Target, an Hpt domain-containing protein from Uliginosibacterium (possibly a single domain of it): MEIDLSRYLPQYFEESASCVQRLTESLEHLLQDGWDAATADAASRAAHCIKGNSGAFGFNEIGALAAELEYALRHAGRGYDTQNAAFIADCHAARQLLEKLLDARLRGLGIDAGAAQAAAIQLQRWQLQQGVCNDRA

Starting design, an 86-residue minibinder: GEEERAVRELRRILERQFENVAEFLAEPDYFANEDYLANQRSSLRMKERMIDDVERRYRRSGSEILERLARLRRRNRRAFRDIERQ

Structure prediction before any mutation:
Amino acid sequence: MEIDLSRYLPQYFEESASCVQRLTESLEHLLQDGWDAATADAASRAAHCIKGNSGAFGFNEIGALAAELEYALRHAGRGYDTQNAAFIADCHAARQLLEKLLDARLRGLGIDAGAAQAAAIQLQRWQLQQGVCNDRA
Amino acid sequence: GEEERAVRELRRILERQFENVAEFLAEPDYFANEDYLANQRSSLRMKERMIDDVERRYRRSGSEILERLARLRRRNRRAFRDIERQ
Repeated sequence: MEIDLSRYLPQYFEESASCVQRLTESLEHLLQDGWDAATADAASRAAHCIKGNSGAFGFNEIGALAAELEYALRHAGRGYDTQNAAFIADCHAARQLLEKLLDARLRGLGIDAGAAQAAAIQLQRWQLQQGVCNDRA
Repeated sequence: GEEERAVRELRRILERQFENVAEFLAEPDYFANEDYLANQRSSLRMKERMIDDVERRYRRSGSEILERLARLRRRNRRAFRDIERQ
């Protein structure tokens, strides 16, 4: 990077951690109490923030996974997968991986790009089942 | 040069932010949440500081570099105003 972004990283990690916390709380609610559109929208908005924050720092694996999670949660209410425990479990696994990826970046460690891609592909499968495909901007 | 590359990188960073704001403006009722809006405001203020840092570092550069930074600043301030209107 030609720009020294290190002075902005603490704010990025603080804000991203807050978003992950809200995402975690929302997904736990969906797992425990069942589908709720307002809670799913809150989870999707939290993922949107992580996507936006990550793009500025070139953390593309984090941003791409957050984007897939955002899209999956936002569009799930149009199909039957909202009551499928496997869908919510995949969303929660993606959230756990986002947390691990953020921690790796915070510590300056390498990231598991293969795991990030696999989780994103798994979420994309749910979109295909609902008939929602590549009409995203 | 170094200043040209820095401005290109800053533009890349800001354009990703502008894309995020455009998504918000397309569906403001969906995204209108105080936590989300506070996060977006904080991110845009961070981008303002990035512009300030690049401008300070390359203040001795020719007017073309400074005009490109001024254009990015105007776009960032417009994005901030657009969010405030919601």

The target site is mostly helical. It runs from an N-terminal loop (Met1 to Ile3), across a largely nonpolar patch (Leu5, Tyr8, Tyr12, Ala56, Phe57) and the neighbouring Gly52 and Gly55, to a polar region around Arg45, His48, Lys51 and Arg74. The binder covers it with two helices and their connecting loop.

All structures and binding effects here are computed, and none is measured. Each trial makes one or more swaps in the baseline, the best binder so far.

## Trial 1: R5N

Binder Arg5, in helix 1, forms a salt bridge with target Glu2. Is R5N a predicted gain, loss or neutral change for binding?

Result: Neutral. Asn5 still touches target Glu2 but cannot pair charges with it, which suggests the bridge contributes little. The baseline stays.

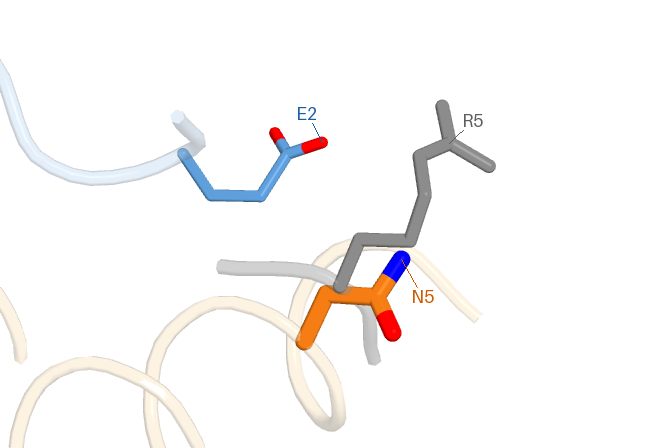
R5N beside target Glu2, with the old side chain gray, the new one orange and the target blue. Throughout, dashed lines are the polar contacts of just the one model drawn; some don't hold up in repeat predictions, and the text doesn't count them.

## Trial 2: D35E

Binder Asp35, in helix 2, rests against target Arg22. Is complex formation predicted to be favoured or disfavoured by D35E?

Result: Neither. The longer Glu35 makes a salt bridge with target Arg22, perhaps too exposed to water to add much. The swap is not kept.

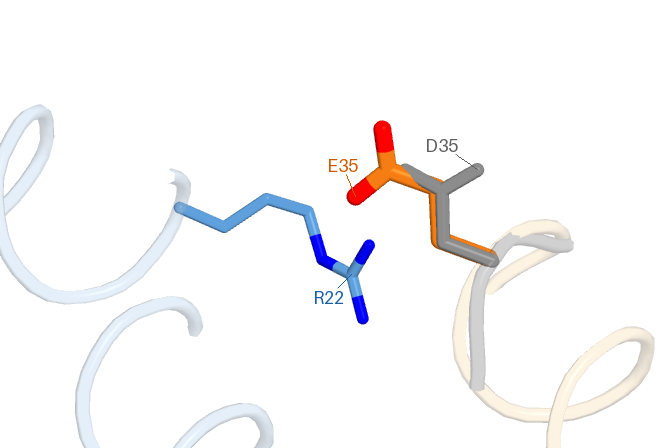
D35E beside target Arg22.

## Trial 3: F31N+S42H

Phe31, in the binder's loop, lies against target Arg45 and His48, while Ser42 in helix 2 hydrogen-bonds to target Gln11 and Glu15. Does F31N+S42H leave predicted binding better or worse than the baseline?

Result: Worse. His42 keeps the serine's hydrogen bonds, but Asn31 only grazes target Asp41 and Arg45, and binder Glu23 loses its hydrogen bond to target His48. Lost aromatic packing is a plausible cause, though neither swap is tested alone. Both are dropped.

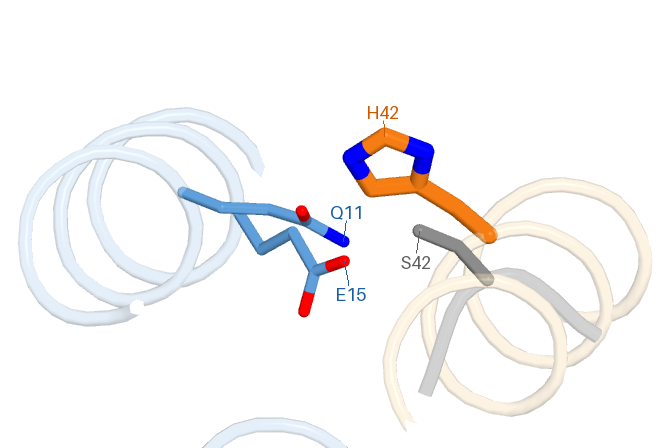
S42H with target Gln11 and Glu15.

## Trial 4: E9R+Y36K

Binder Glu9, in helix 1, touches target Ile3. Binder Tyr36, in helix 2, contacts target His48 and Cys49, hydrogen-bonding to the histidine. Is modelled binding preserved, improved or reduced following E9R+Y36K?

Result: Greatly reduced. No reliable bound arrangement emerges, so there are no new contacts to interpret. Added positive charge may be unwelcome, particularly near target Arg45, but either swap could be responsible. The baseline stands.

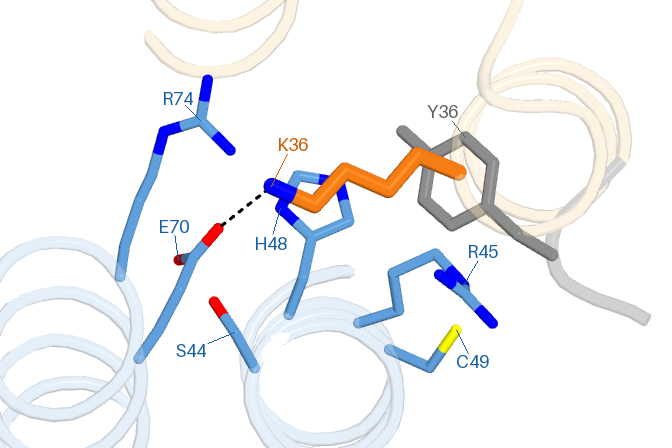
Y36K with nearby target residues, including Arg45, His48 and Cys49.

## Trial 5: R5Q

Glutamine replaces binder Arg5, the salt-bridge partner of target Glu2. Should R5Q be labelled a gain, a loss or neutral for predicted binding?

Result: Neutral. Gln5 keeps the contact without the bridge, as asparagine does, so the charge again appears dispensable. Arg5 stays.

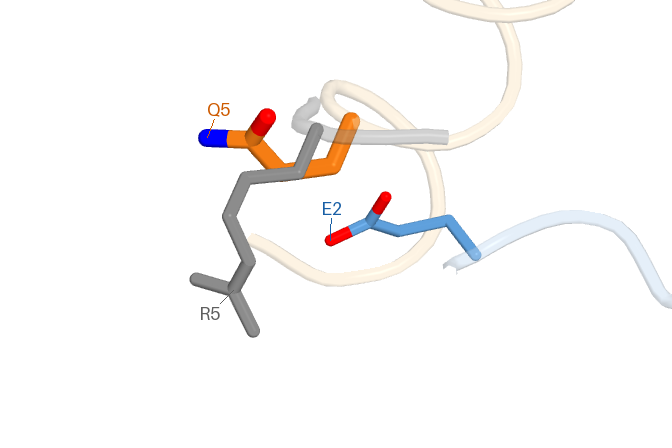
R5Q beside target Glu2.

## Trial 6: R16Y+S43M

Binder Arg16, in helix 1, lies on target Gly55, and Ser43 in the binder's helix 2 just brushes target Asn53. Is R16Y+S43M expected to favour or disfavour the complex?

Result: Strongly favoured, and the pair enters the baseline. Tyr16 covers target Gly55 and Ala56, Met43 reaches target Glu15 and Asn53, and binder Met46 gains contact with target Tyr12. A flat ring probably suits the surface left open by small residues, while methionine may fill a gap that serine cannot. The credit cannot be divided between them.

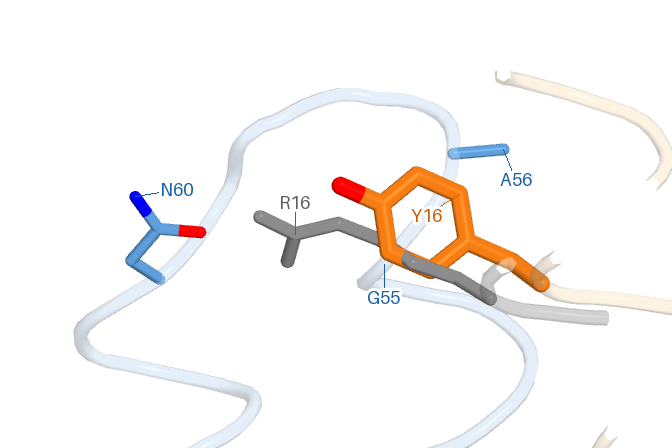
R16Y with target Gly55, Ala56 and Asn60.

## Trial 7: Y36V

In this baseline, binder Tyr36 sits against target His48 and Cys49. Is the binder predicted to hold the target better or worse with Y36V?

Result: Better, and Y36V is carried forward. Val36 nestles against target Arg45 and Cys49. Binder Tyr16 gains a hydrogen bond to the backbone of target Lys51, although binder Glu23 loses one to target His48. A compact, uncharged side chain may let the helices settle more comfortably.

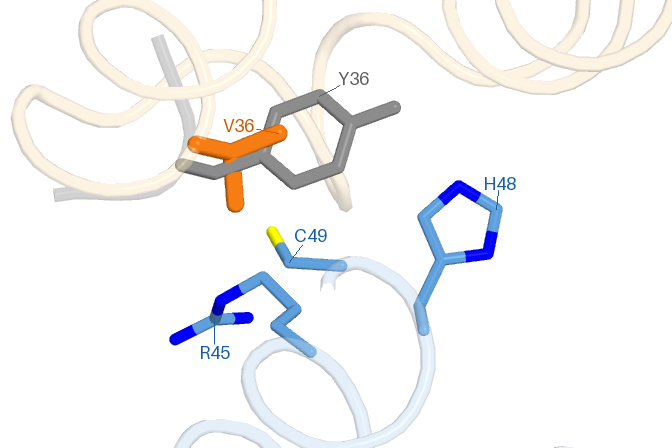
Y36V with target Arg45, His48 and Cys49.

## Trial 8: Q17R+R56A

Binder Gln17 (helix 1) and Arg56 (helix 2) have no lasting contact with the target. Does Q17R+R56A preserve, improve or reduce computed binding?

Result: Reduced. Arg17 hydrogen-bonds to the backbone of target Gly52, while Ala56 stays clear. Binder Tyr16 gains contact with target Ala56 but loses its hold on target Lys51 and Gly52. The arginine may displace the tyrosine, though R56A could also matter. Neither is kept.

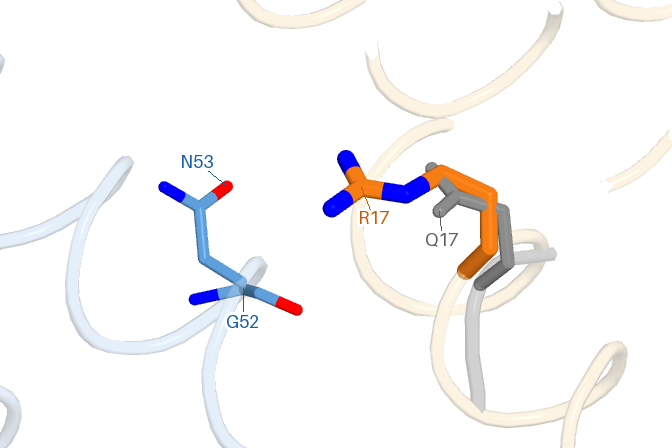
Q17R with target Gly52 and Asn53.

## Trial 9: F24I+Y30M

Binder Phe24, in helix 1, has no regular target partner. Tyr30, in the binder's loop, touches target Asp41, Arg45 and Arg74 and hydrogen-bonds to target Ser44. For predicted binding, is F24I+Y30M a gain, a loss or neutral?

Result: Neutral. Ile24 skims target His48. Met30 loses the Ser44 bond but retains contact with target Asp41 and Arg74, plus a backbone hydrogen bond to target Arg45, which may suffice to seat the loop. The baseline is unchanged.

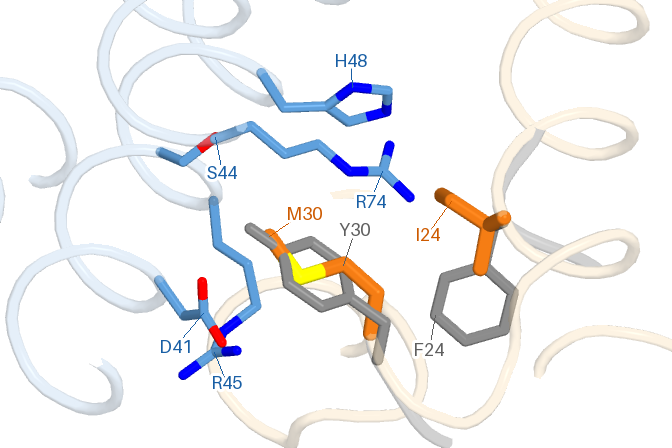
Y30M and F24I with target Asp41, Ser44, Arg45, His48 and Arg74.

## Trial 10: E9H

Binder Glu9 now lies along target Met1, Glu2 and Ile3, hydrogen-bonding to the backbone of the last two. Does the prediction have E9H favouring or disfavouring complex formation?

Result: Neither. His9 keeps the bond to target Ile3 and reaches target Leu5, while binder Arg12 takes over from Arg5 in pairing with target Glu2. These exchanges seem to cancel, and Glu9 stays.

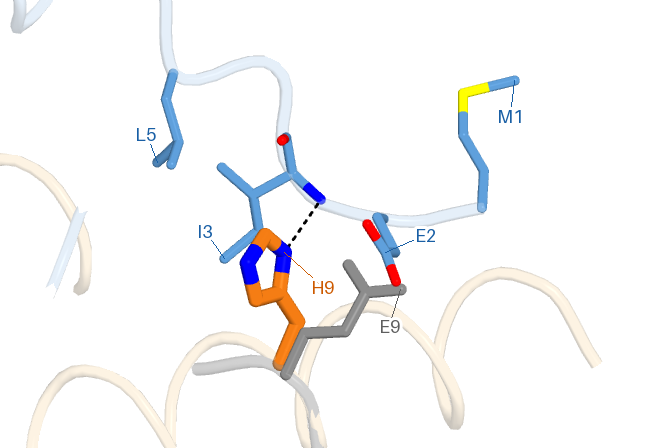
E9H with target Met1, Glu2, Ile3 and Leu5.

## Trial 11: D29S

Asp29, in the binder's loop, makes no persistent target contact. Does D29S make modelled binding better or worse?

Result: Worse, so it is dropped. Ser29 hardly meets the target, but its neighbours rearrange. Binder Tyr30 trades its Asp41 contact and backbone bond to Arg45 for contacts with target His48 and Glu70, and binder Phe31 leaves that histidine. Aspartate may hold the loop in a useful shape.

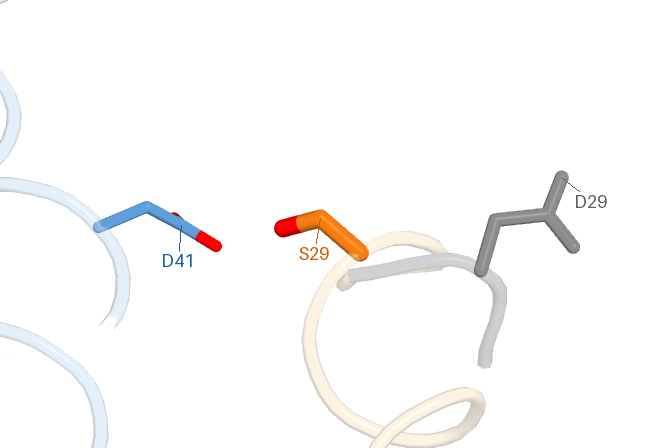
D29S beside target Asp41.

## Trial 12: Q86N

Gln86, at the binder's C-terminus, has no stable target contact. Is binding expected to be preserved, improved or reduced after Q86N?

Result: Preserved. Asn86 is equally uninvolved, which probably explains the lack of effect. The baseline stays.

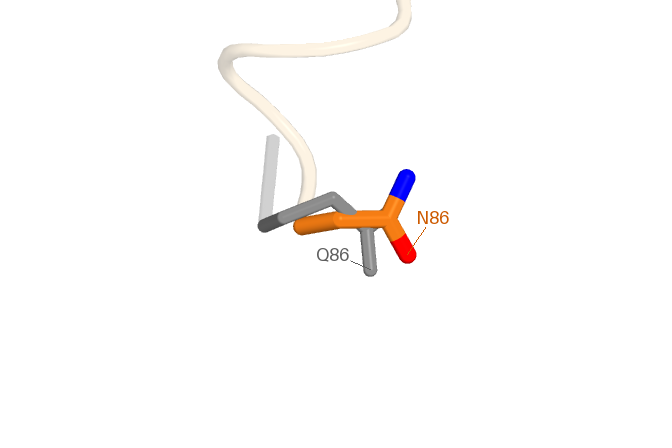
Q86N, with no target residue close enough to draw.

## Trial 13: E9H+Y30M

Binder Glu9 holds the target's N-terminal backbone, and binder Tyr30 engages target Asp41, Ser44, Arg45 and Arg74. Does E9H+Y30M count as a gain, a loss or neutral in computed binding?

Result: Loss. His9 behaves as in trial 10, but Met30 now rests on target Arg45 and His48, without the backbone bond it keeps alongside F24I in trial 9. Swaps tolerated in other settings may together loosen both ends of the interface. Neither is adopted.

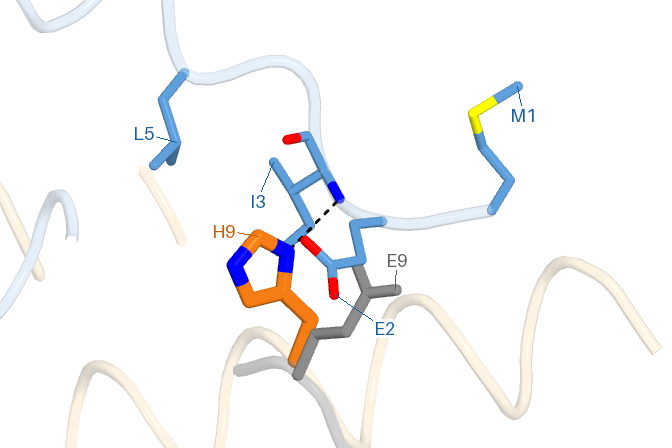
E9H with target Met1, Glu2, Ile3 and Leu5.

## Trial 14: Q17R+D29S

Neither Gln17 nor Asp29 of the binder consistently touches the target. Is the modelled complex favoured or disfavoured by Q17R+D29S?

Result: Strongly disfavoured. Arg17 again bonds to the backbone of target Gly52, and binder Asn20 gains contacts with target His48 and Gly52. However, binder Tyr30 loses target Asp41, Arg74 and its backbone bond to Arg45. Disturbing the loop probably outweighs the additions, and the pair is discarded.

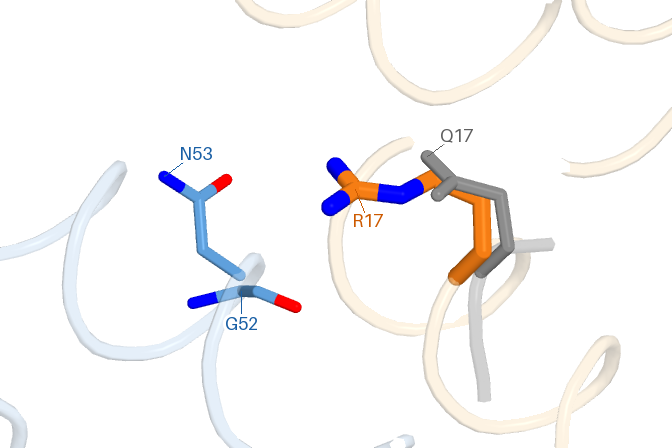
Q17R with target Gly52 and Asn53.

## Trial 15: I13Y+R49S

Binder Ile13, in helix 1, touches target Ala56. Binder Arg49, in helix 2, leans on target Tyr8 and hydrogen-bonds to target Gln11. Is predicted binding better or worse after I13Y+R49S?

Result: Worse. Tyr13 spreads over target Ile3, Leu5, Ala56, Phe57 and Gly58. Ser49 stays on target Tyr8 but lacks the Gln11 bond, and binder Met46 loses target Tyr12. The bulky ring may unseat helix 2, or the arginine may be missed. Both swaps are set aside.

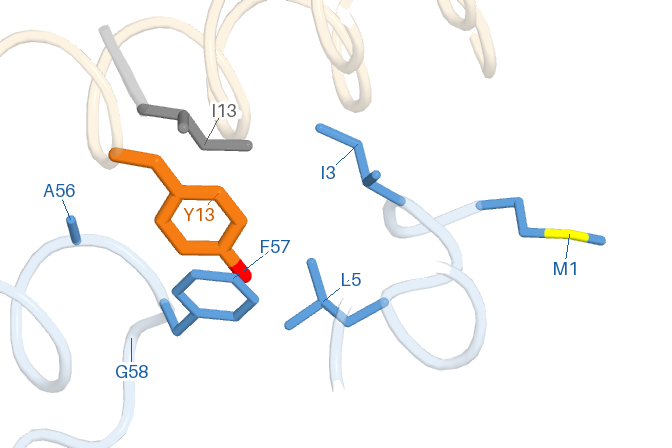
I13Y with target residues including Ile3, Leu5, Ala56 and Phe57.

## Trial 16: L10D+E27A

Binder Leu10, in helix 1, meets target Ile3, and Glu27 in the binder's loop forms a salt bridge with target Arg74. Following L10D+E27A, is predicted binding preserved, improved or reduced?

Result: Greatly reduced, and the binder shifts position. Asp10 hydrogen-bonds to the backbone of target Ile3 but sits against the target's acidic Glu2, while Ala27 only grazes target His48. Charging a hydrophobic contact and removing the bridge could both contribute. The baseline stands.

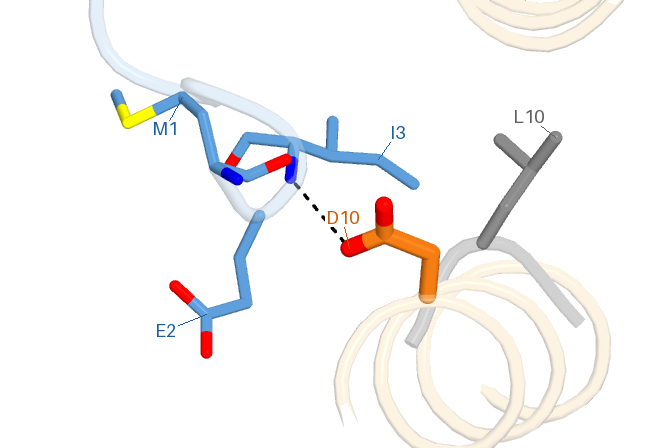
L10D with target Met1, Glu2 and Ile3, the old binder overlaid on the new pose.

## Trial 17: E23S+D35E

Binder Glu23, in helix 1, touches target His48 and forms a salt bridge with target Lys51. Binder Asp35 now has its own bridge to target Arg22. Is E23S+D35E predicted to favour or disfavour association?

Result: Disfavoured. Ser23 scarcely reaches target His48, Glu35 merely touches target Arg22, and both bridges are gone. D35E is neutral in trial 2, which points toward E23S, but that earlier baseline has no Asp35 bridge to lose. Neither swap is kept.

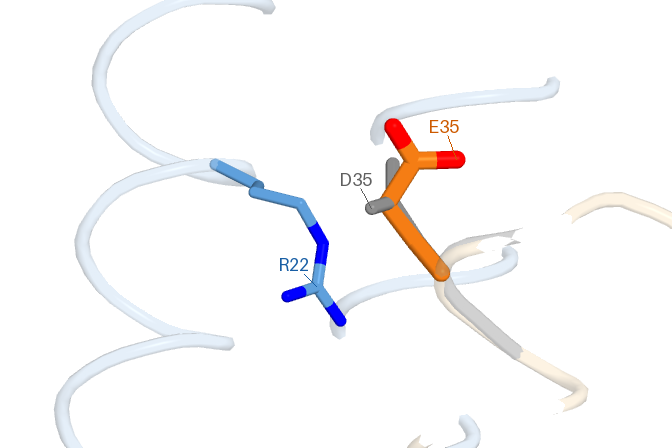
D35E beside target Arg22.

## Trial 18: L10I

Binder Leu10 makes a nonpolar contact with target Ile3. Is L10I an expected gain, loss or neutral change for binding?

Result: Neutral. Ile10 keeps that contact, presumably because it matches leucine in size and hydrophobicity. Leu10 stays.

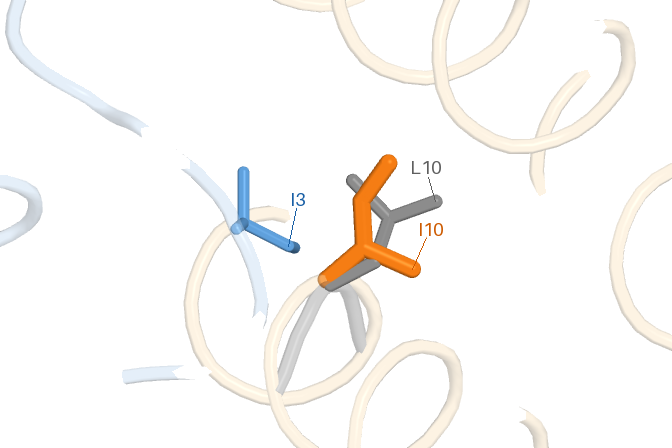
L10I beside target Ile3.

## What this target wants

The best design carries R16Y+S43M+Y36V and is predicted to bind far better than the starting one.

Its sequence: GEEERAVRELRRILEYQFENVAEFLAEPDYFANEDVLANQRSMLRMKERMIDDVERRYRRSGSEILERLARLRRRNRRAFRDIERQ

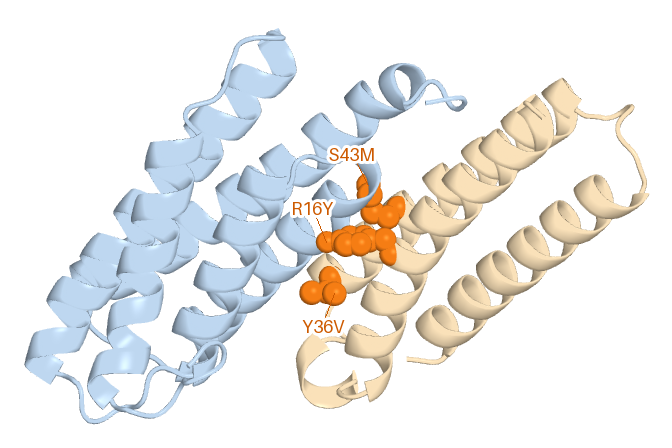
The whole final complex, with the target pale blue, the binder pale orange and the changed side chains as orange spheres.

The predictions favour well-fitted, uncharged side chains in the middle of the interface. These are an aromatic ring at binder position 16 over target Gly52 and Gly55, tested together with methionine at 43 against target Glu15 and Asn53, and a compact valine at 36 beside target Arg45 and Cys49. Hydrophobic residues at binder positions 10, 13, 46 and 50 cover target Ile3, Tyr8, Tyr12, Ala56 and Phe57.

Around that core, the favoured design keeps binder Glu23, Glu27 and Asp35 opposite target Lys51, Arg74 and Arg22, and binder Ser42 and Arg49 bonded to target Gln11. Its loop keeps aromatic Tyr30 and Phe31 against target Arg45, apparently supported by binder Asp29. Positions 5 and 86 tolerate the polar swaps tried.

The predictions argue against serine at 29 and, on the evidence of paired swaps only, against arginine at 9 or 17, aspartate at 10, tyrosine at 13, lysine at 36 and removing the acids at 23 or 27. Extra contacts alone do not ensure better predicted binding, especially when existing ones are displaced.